Designing a nanobody against an N-sulphoglucosamine sulphohydrolase C-terminal domain

This site asks a binder to handle two kinds of chemistry at once. A strand offers backbone groups that need precisely aligned hydrogen bonds, while the neighbouring helix mixes oily side chains with charged ones. The target is an N-sulphoglucosamine sulphohydrolase C-terminal domain-containing protein from Protostomia. All structures and effects here come from comparing computed models, and none is measured.

Target sequence: MGYSMVSRDYRYTEWIGFDTTNFRRNWTNVYARELYNLNSDPREDSNVANSPKYKDLVIALSSRLRELVEN

Starting nanobody: QVQLQESGGGLVAAGGSLRLSCAASGNIDSIQLVGWYRQAPGKERELVASIRKNGNTYYADSVKGRFTISRDNAKNTVYLAMASLKPEDTAVYYCAASLFILIGFPQRRPYFYDYWGQGTQVTVSS

The two are predicted to dock like this:
């Protein structure tokens, strides 16, 4: 399952597992992250989610995304 | 930084109409979503309507068909046109803005909005 949020500057997507027994999202099972800088890369050609430059931003966006989806 | 200022509240008889305005200033290009909330005394804030940067709208069931949200980009202002007002619409109305859109999900909880106005009182007399 993939969940996306968009701001002016970024599109962030997290691909997570699903717990079919409890019918719940499994945020501890992340198999892909996508982060696009919409200003420097408007065509979204370069996924920077694993770049060290963006490490702290990914952590913050991941936390915010989980909160937006589960609340 | 974004600043929001509501106006247009007041006293109106049941069945009447009002139009609320939410003027935005500061870094307005960062705003993705504007919502109108209301809070009656002793109750929690509830989302009444919202409008995305792309123009898509949401309405709570309690106001659907009576309220209309719209945006004037030239004035950086979001409007809430309220018609067929009822005494139960009496509340302080708040404008709120979010810097994010969650794709495919409604953003209804106040926690998701980054900026808030001071509120404008709407009172509907029977």
């Amino acid at each position: 399952m993939g969940y996306s949020m968009v701001s002016r500057d970024y599109r962030y997507t997290e691909w997570i597992g699903f717990d079919t027994t409890n019918f719940r999202r499994n945020w501890t099972n992340v198999y892909a992250r996508e982060l696009y800088n919409l200003n420097s890369d408007p065509r979204e050609d370069s996924n920077v989610a694993n770049s060290p430059k963006y490490k702290d931003l990914v952590i913050a966006l991941s936390s915010r995304l989980r909160e937006l989806v589960e609340n | 930084q974004v600043q929001l200022q509501e106006s247009g509240g007041g006293l109106v008889a049941a069945g009447g109409s009002l139009r609320l305005s939410c003027a935005a200033s500061g870094n307005i290009d960062s705003i993705q979503l504007v919502g109108w909330y209301r809070q009656a005394p002793g109750k929690e804030r509830e989302l009444v309507a919202s409008i995305r940067k792309n123009g898509n709208t949401y309405y709570a069931d309690s106001v659907k068909g009576r309220f209309t949200i719209s945006r004037d980009n030239a004035k950086n202002t979001v409007y809430l046109a309220m018609a067929s007002l009822k005494p139960e619409d009496t509340a302080v109305y708040y404008c709120a803005a979010s810097l994010f859109i969650l794709i495919g999900f409604p953003q209804r909880r106040p926690y998701f909005y980054d900026y808030w106005g001071q509120g404008t009182q709407v009172t509907v007399s029977s």

Numbering runs sequentially along each chain, without an antibody scheme. Mutations are always in the binder: positions 27 to 32 lie in its CDR1 loop, and 98 to 114 in CDR3. Each step is compared with the baseline, the best design so far.

Step 1 is R109→S + F112→L. R109 rests against target N71, and F112 against target L68. The model predicts essentially unaltered binding, so the baseline stays. L112 still covers target L68, S109 only grazes target N71, and binder Y111 loses its contacts with target E67. Neither original side chain seems essential here.

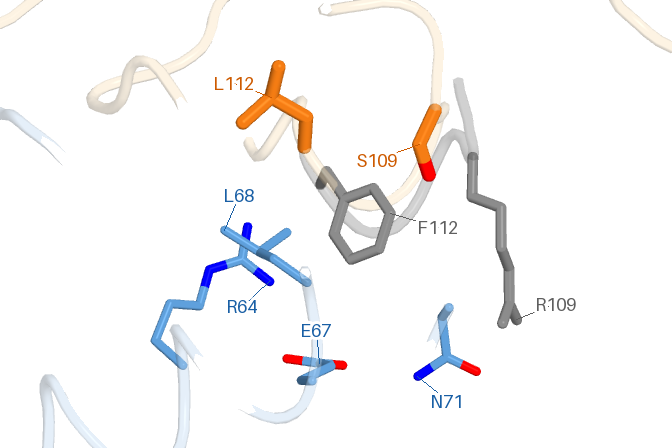
F112→L and R109→S beside target R64, E67, L68 and N71, with old side chains gray, new ones orange and target residues blue. These views use one predicted model apiece and draw its polar contacts as dashes; the description keeps to bonds found in a majority of the models.

Step 2 is D29→Y + F105→L. D29 brushes target R8, while F105 lies against target Y3 and V69. Predicted affinity is roughly maintained, and the baseline stands. Y29 remains peripheral and L105 keeps both contacts, suggesting that 105 needs no aromatic ring. Binder S30 replaces N27 in hydrogen bonding to target R8, and binder L102 leaves target V69.

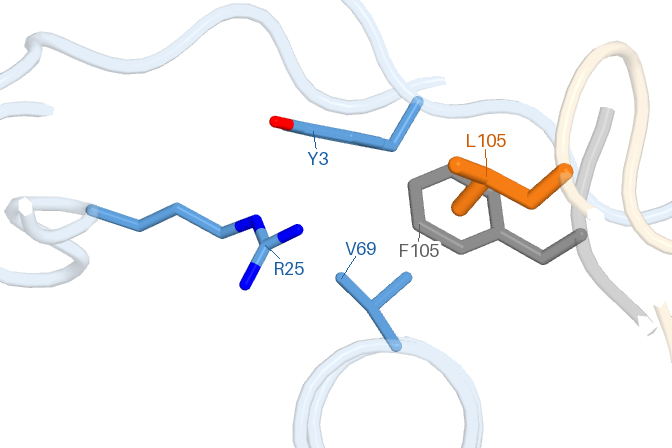
F105→L beside target Y3, R25 and V69.

Step 3 is I103→T + F105→W. I103 pairs its backbone with target S4 and packs against target S4 and V6; F105 touches target Y3 and V69. The variant is expected to fall short of the baseline and is dropped. T103 keeps the backbone bond but loses the packing, and W105 finds no stable contact. Threonine may be too small and polar, or tryptophan too bulky.

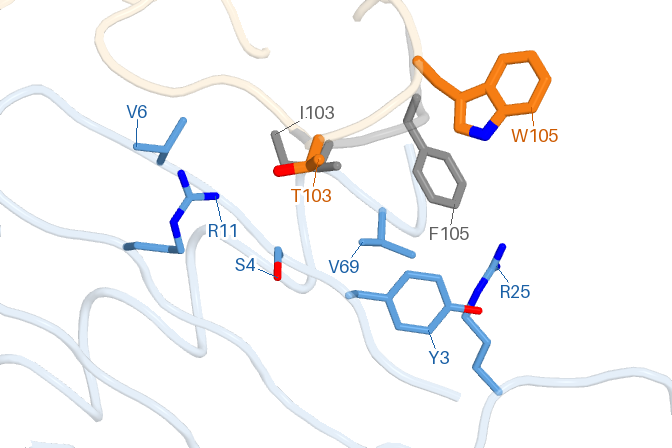
I103→T and F105→W with target Y3, S4, V6, R11, R25 and V69.

Step 4 is D29→Q + D114→S. These aspartates lightly touch target R8 and R64, respectively. The modelled binder engages about as tightly as the baseline, which stays. Q29 still skims target R8, whose hydrogen bond again passes from binder N27 to S30, and S114 makes no lasting contact. Both charges apparently contribute little in this design.

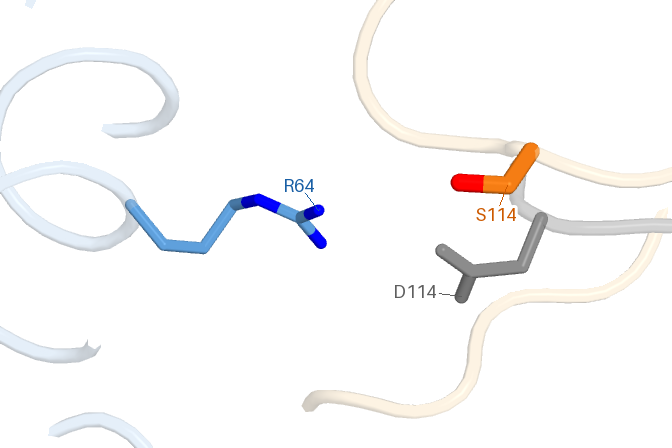
D114→S near target R64.

Step 5 is F100→V + I103→P. F100 packs against target M5, S7 and L61, while I103 lies along the target strand at S4 and V6. Predicted recognition is far poorer, and the pair is discarded. The model cannot place the binder reliably. Valine has much less reach than phenylalanine, and proline lacks the backbone NH used in strand pairing, so either could be responsible.

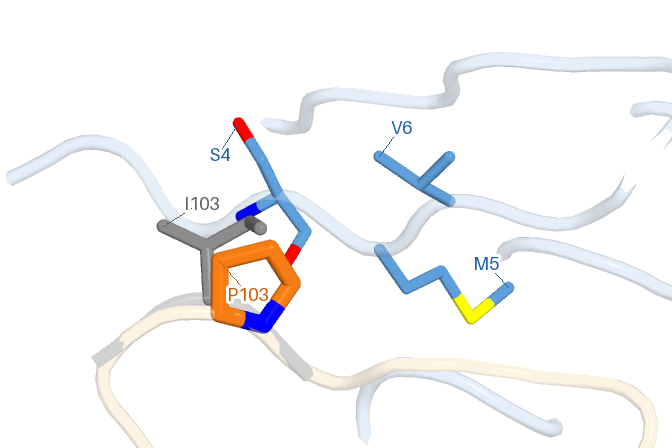
I103→P laid onto the baseline pose, with target S4, M5 and V6.

Step 6 is I103→L + F112→Q. I103 contacts target S4 and V6, and F112 covers target L68. The computed consequence is a gain, making this the new baseline. L103 preserves the strand contacts, the backbone of Q112 hydrogen bonds to target R64, and binder F100 now reaches that arginine too. The loop may sit better against the helix, though neither mutation can be credited alone.

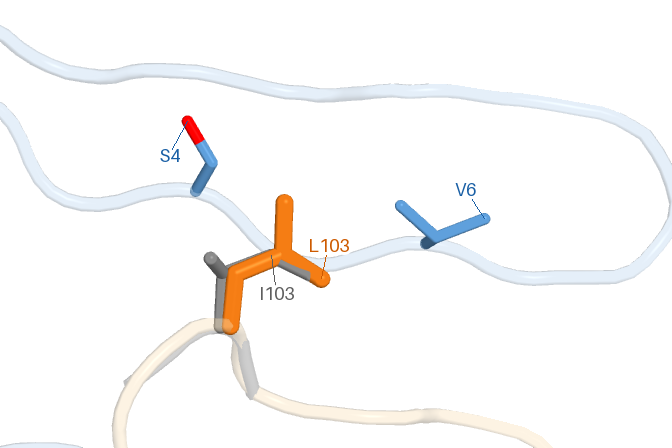
I103→L beside target S4 and V6.

Step 7 is Q32→H + F100→T. Q32 touches target S7, and F100 spans target M5, S7, L61 and R64. The model predicts severely impaired binding, so the baseline holds. No trustworthy complex emerges. Small, polar threonine probably cannot replace a ring bridging strand and helix, although H32 may contribute.

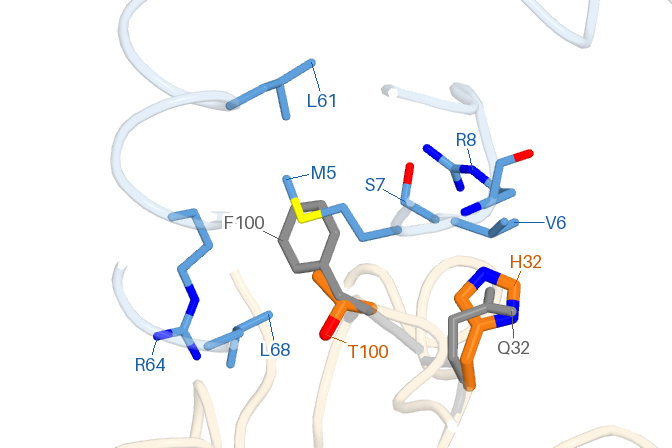
F100→T and Q32→H laid onto the baseline pose, with target M5, V6, S7, R8, L61, R64 and L68.

Step 8 is L102→M + L103→M. L102 packs against target L68 and V69, and L103 against target S4 and V6. Predicted affinity decreases sharply, and both leucines stay. The binder's position becomes uncertain. Methionine is also hydrophobic, but it is unbranched and more flexible, so shape may matter at one or both positions.

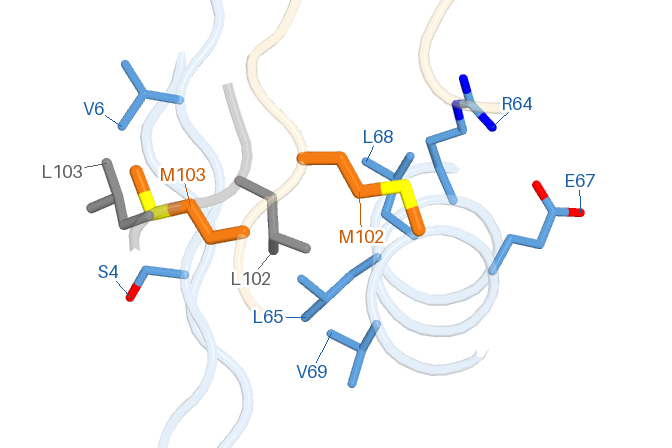
L102→M and L103→M laid onto the baseline pose, with target S4, V6, R64, L65, E67, L68 and V69.

Step 9 is Q112→K + Y113→R. Q112 bonds through its backbone to target R64, which Y113 only brushes. The variant is expected to fall far below the baseline and is set aside. It has no dependable docked structure. Adding positive charges beside a target arginine plausibly causes repulsion.

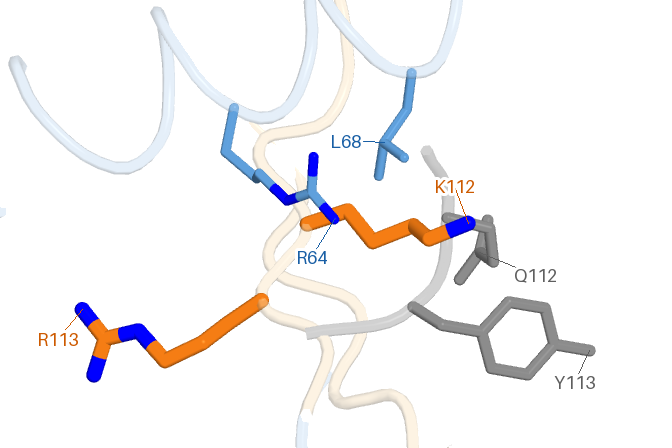
Q112→K and Y113→R laid onto the baseline pose, with target R64 and L68.

Step 10 is I101→N + Y111→L. I101 pairs backbones with target V6. In this baseline, Y111 hydrogen bonds to target R64 and E67 and packs against target E67 and N71. The modelled binder holds about as tightly as the baseline, which is kept. N101 retains the pairing, which needs no particular side-chain group, while L111 touches only target N71. New contacts from binder F100 and Q112 to target L68 may compensate.

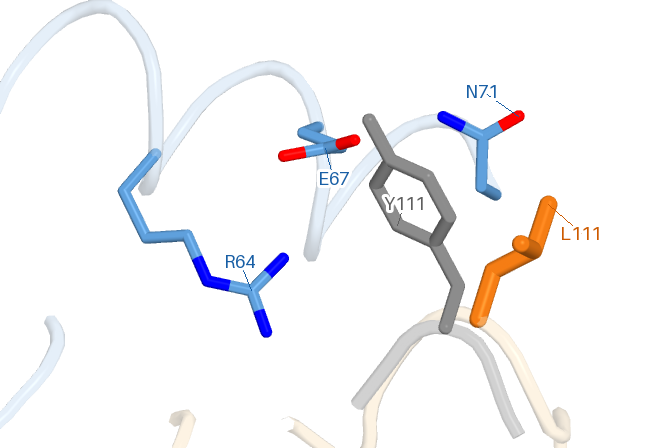
Y111→L beside target R64, E67 and N71.

Step 11 is F100→L + Y111→I. F100 sits among target M5, S7, L61 and R64, and Y111 contacts target R64, E67 and N71. Predicted recognition is much poorer, so neither mutation is kept. The model settles on no convincing arrangement. Since 111 accepted leucine in step 10, suspicion falls on losing the ring at 100, though isoleucine could behave differently.

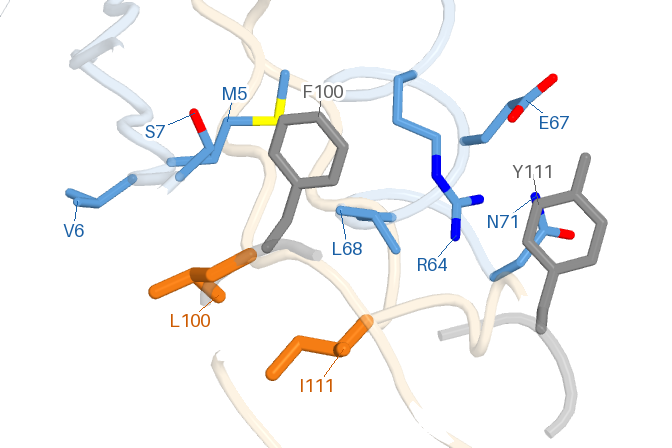
F100→L and Y111→I laid onto the baseline pose, with target M5, V6, S7, R64, E67, L68 and N71.

Step 12 is Q32→L + F100→V. Both original residues touch target S7, and F100 also meets target M5, L61 and R64. The computed result is a large loss, leaving the baseline in place. No reliable placement is found. Valine probably leaves the space between strand and helix underfilled, and the effect of L32 cannot be separated out.

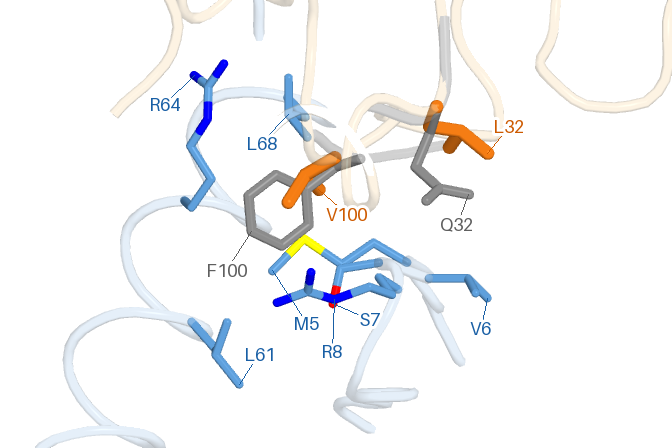
F100→V and Q32→L laid onto the baseline pose, with target M5, V6, S7, R8, L61, R64 and L68.

Step 13 is F100→V + R109→S. F100 bridges the target's strand and helix, while R109 now hydrogen bonds to the backbone of target L68 and N71. The model predicts greatly impaired binding, and the pair is dropped. Docking is again uncertain. S109 was tolerated in step 1, which points toward V100, although R109 has more contacts to lose in this baseline.

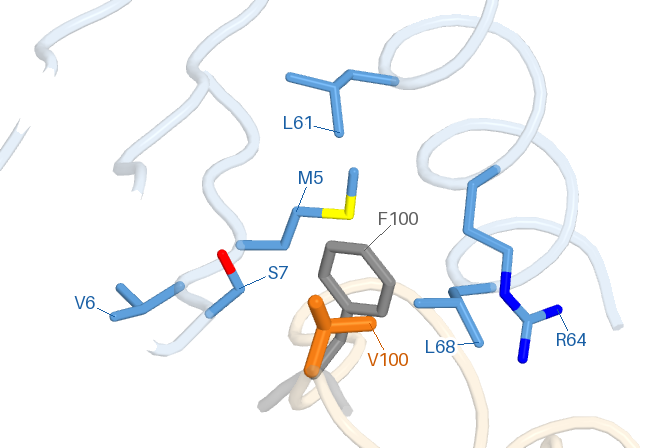
F100→V laid onto the baseline pose, with target M5, V6, S7, L61, R64 and L68.

Step 14 is S98→A + F105→Q. S98 has no consistent target contact, and F105 leans on target Y3. Predicted affinity increases, and both mutations enter the baseline. A98 also stays clear of the target, and Q105 merely grazes target Y3. The contacts do not explain the gain.

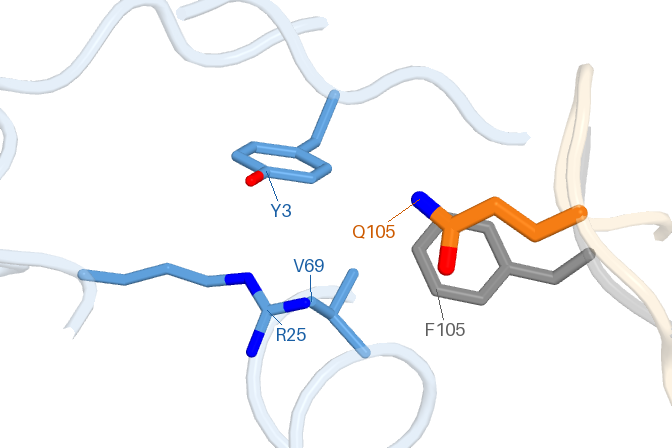
F105→Q with target Y3, R25 and V69.

Step 15 is I101→L + Y111→H. I101 pairs backbones with target V6; Y111 bonds through its backbone to target R64 and touches target N71. The variant is expected to surpass the baseline and replaces it. L101 adds packing against target V6, and H111 hydrogen bonds to the backbone of target N71. Binder F100 gains target L68, and binder R109 bonds to the backbone of target L68 and V69, although binder L102 leaves target V69. A closer fit along both strand and helix end may explain the improvement.

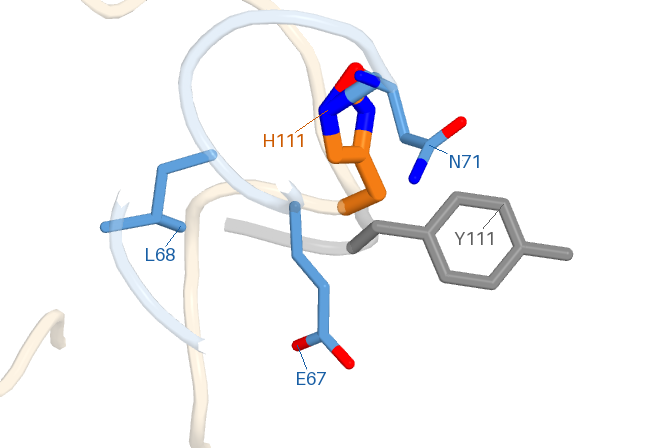
Y111→H beside target E67, L68 and N71.

Step 16 is L101→Y + Q105→R. L101 pairs with and packs against target V6, and Q105 now rests on target Y3. The modelled binder engages less tightly than the baseline, which stands. Both new residues keep these contacts, but R105 comes close to target R25, so repulsion is a likely cost. Binder N27 also loses its bond to target R8, while binder L103 gains packing on target V6.

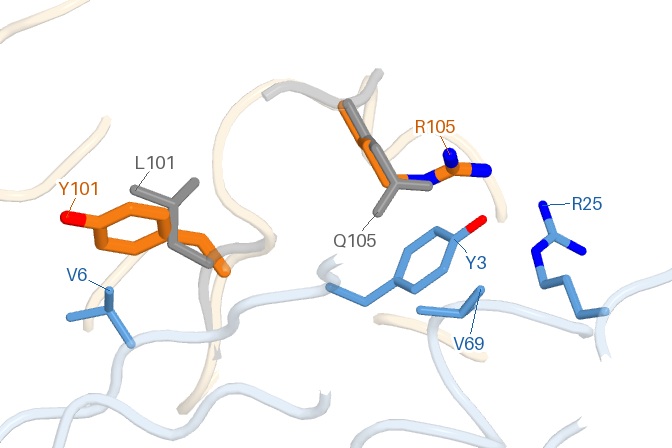
L101→Y and Q105→R with target Y3, V6, R25 and V69.

Step 17 is S30→R + L102→F. S30 barely reaches target R8, and L102 packs against target L68. Predicted recognition is far poorer, and the pair is discarded. R30 presses against the like-charged target R8, and F102 shifts to target Y3, L65 and V69. Binder N27, F100 and Q105 lose contacts with target R8, L68 and Y3, respectively. Repulsion, crowding by the larger ring, or both could be responsible.

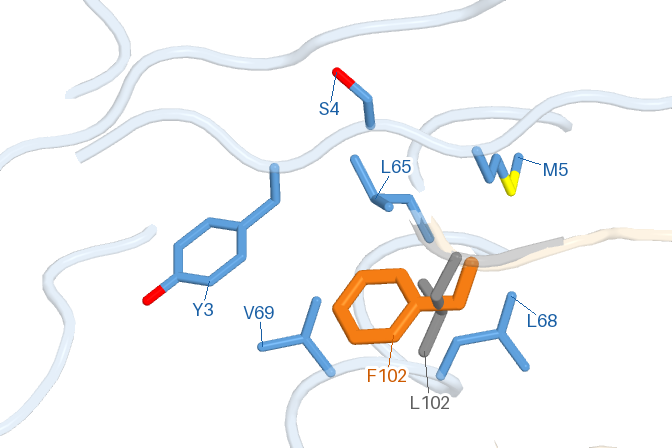
L102→F with target Y3, S4, M5, L65, L68 and V69.

The best design overall comes from step 15 and carries S98→A + I101→L + I103→L + F105→Q + Y111→H + F112→Q. Its interface is confidently modelled, and it is predicted to bind far better than the starting nanobody.

Final sequence: QVQLQESGGGLVAAGGSLRLSCAASGNIDSIQLVGWYRQAPGKERELVASIRKNGNTYYADSVKGRFTISRDNAKNTVYLAMASLKPEDTAVYYCAAALFLLLGQPQRRPHQYDYWGQGTQVTVSS

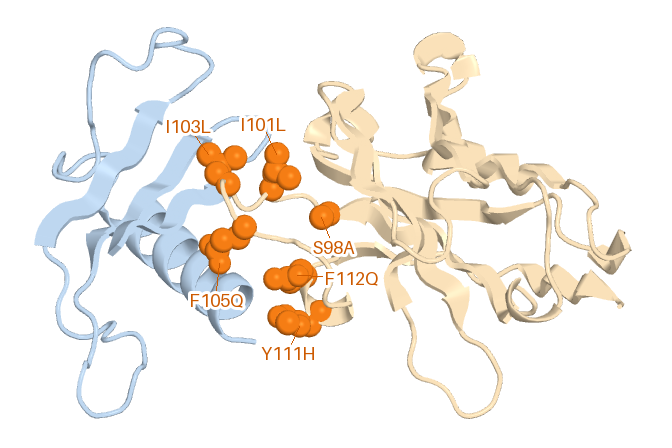
The whole final complex, with the target pale blue, the binder pale orange and side chains that differ from the start as orange spheres.

The predictions favor a CDR3 that pairs with the target strand while covering the adjacent helix. Keep phenylalanine at 100, against target M5, S7, L61, R64 and L68: every variant with a smaller residue there fares far worse, although each carries a second mutation. Positions 101 and 103 supply backbone bonds to target V6 and S4, and leucine suits both, as it does 102 against target L68.

Around this core, the favored side chains are polar. Binder R109, H111 and Q112 hydrogen bond to backbone at the end of the target helix, Q105 and Q32 rest on target Y3 and S7, N27 bonds to target R8, and D114 forms a salt bridge with target R64. The paired results argue against proline or threonine at 103, methionine at 102 and 103 together, and larger rings at 102 or 105. They also disfavor new positive charges at 30, 105, 112 or 113, where the target presents its own R8, R25 and R64.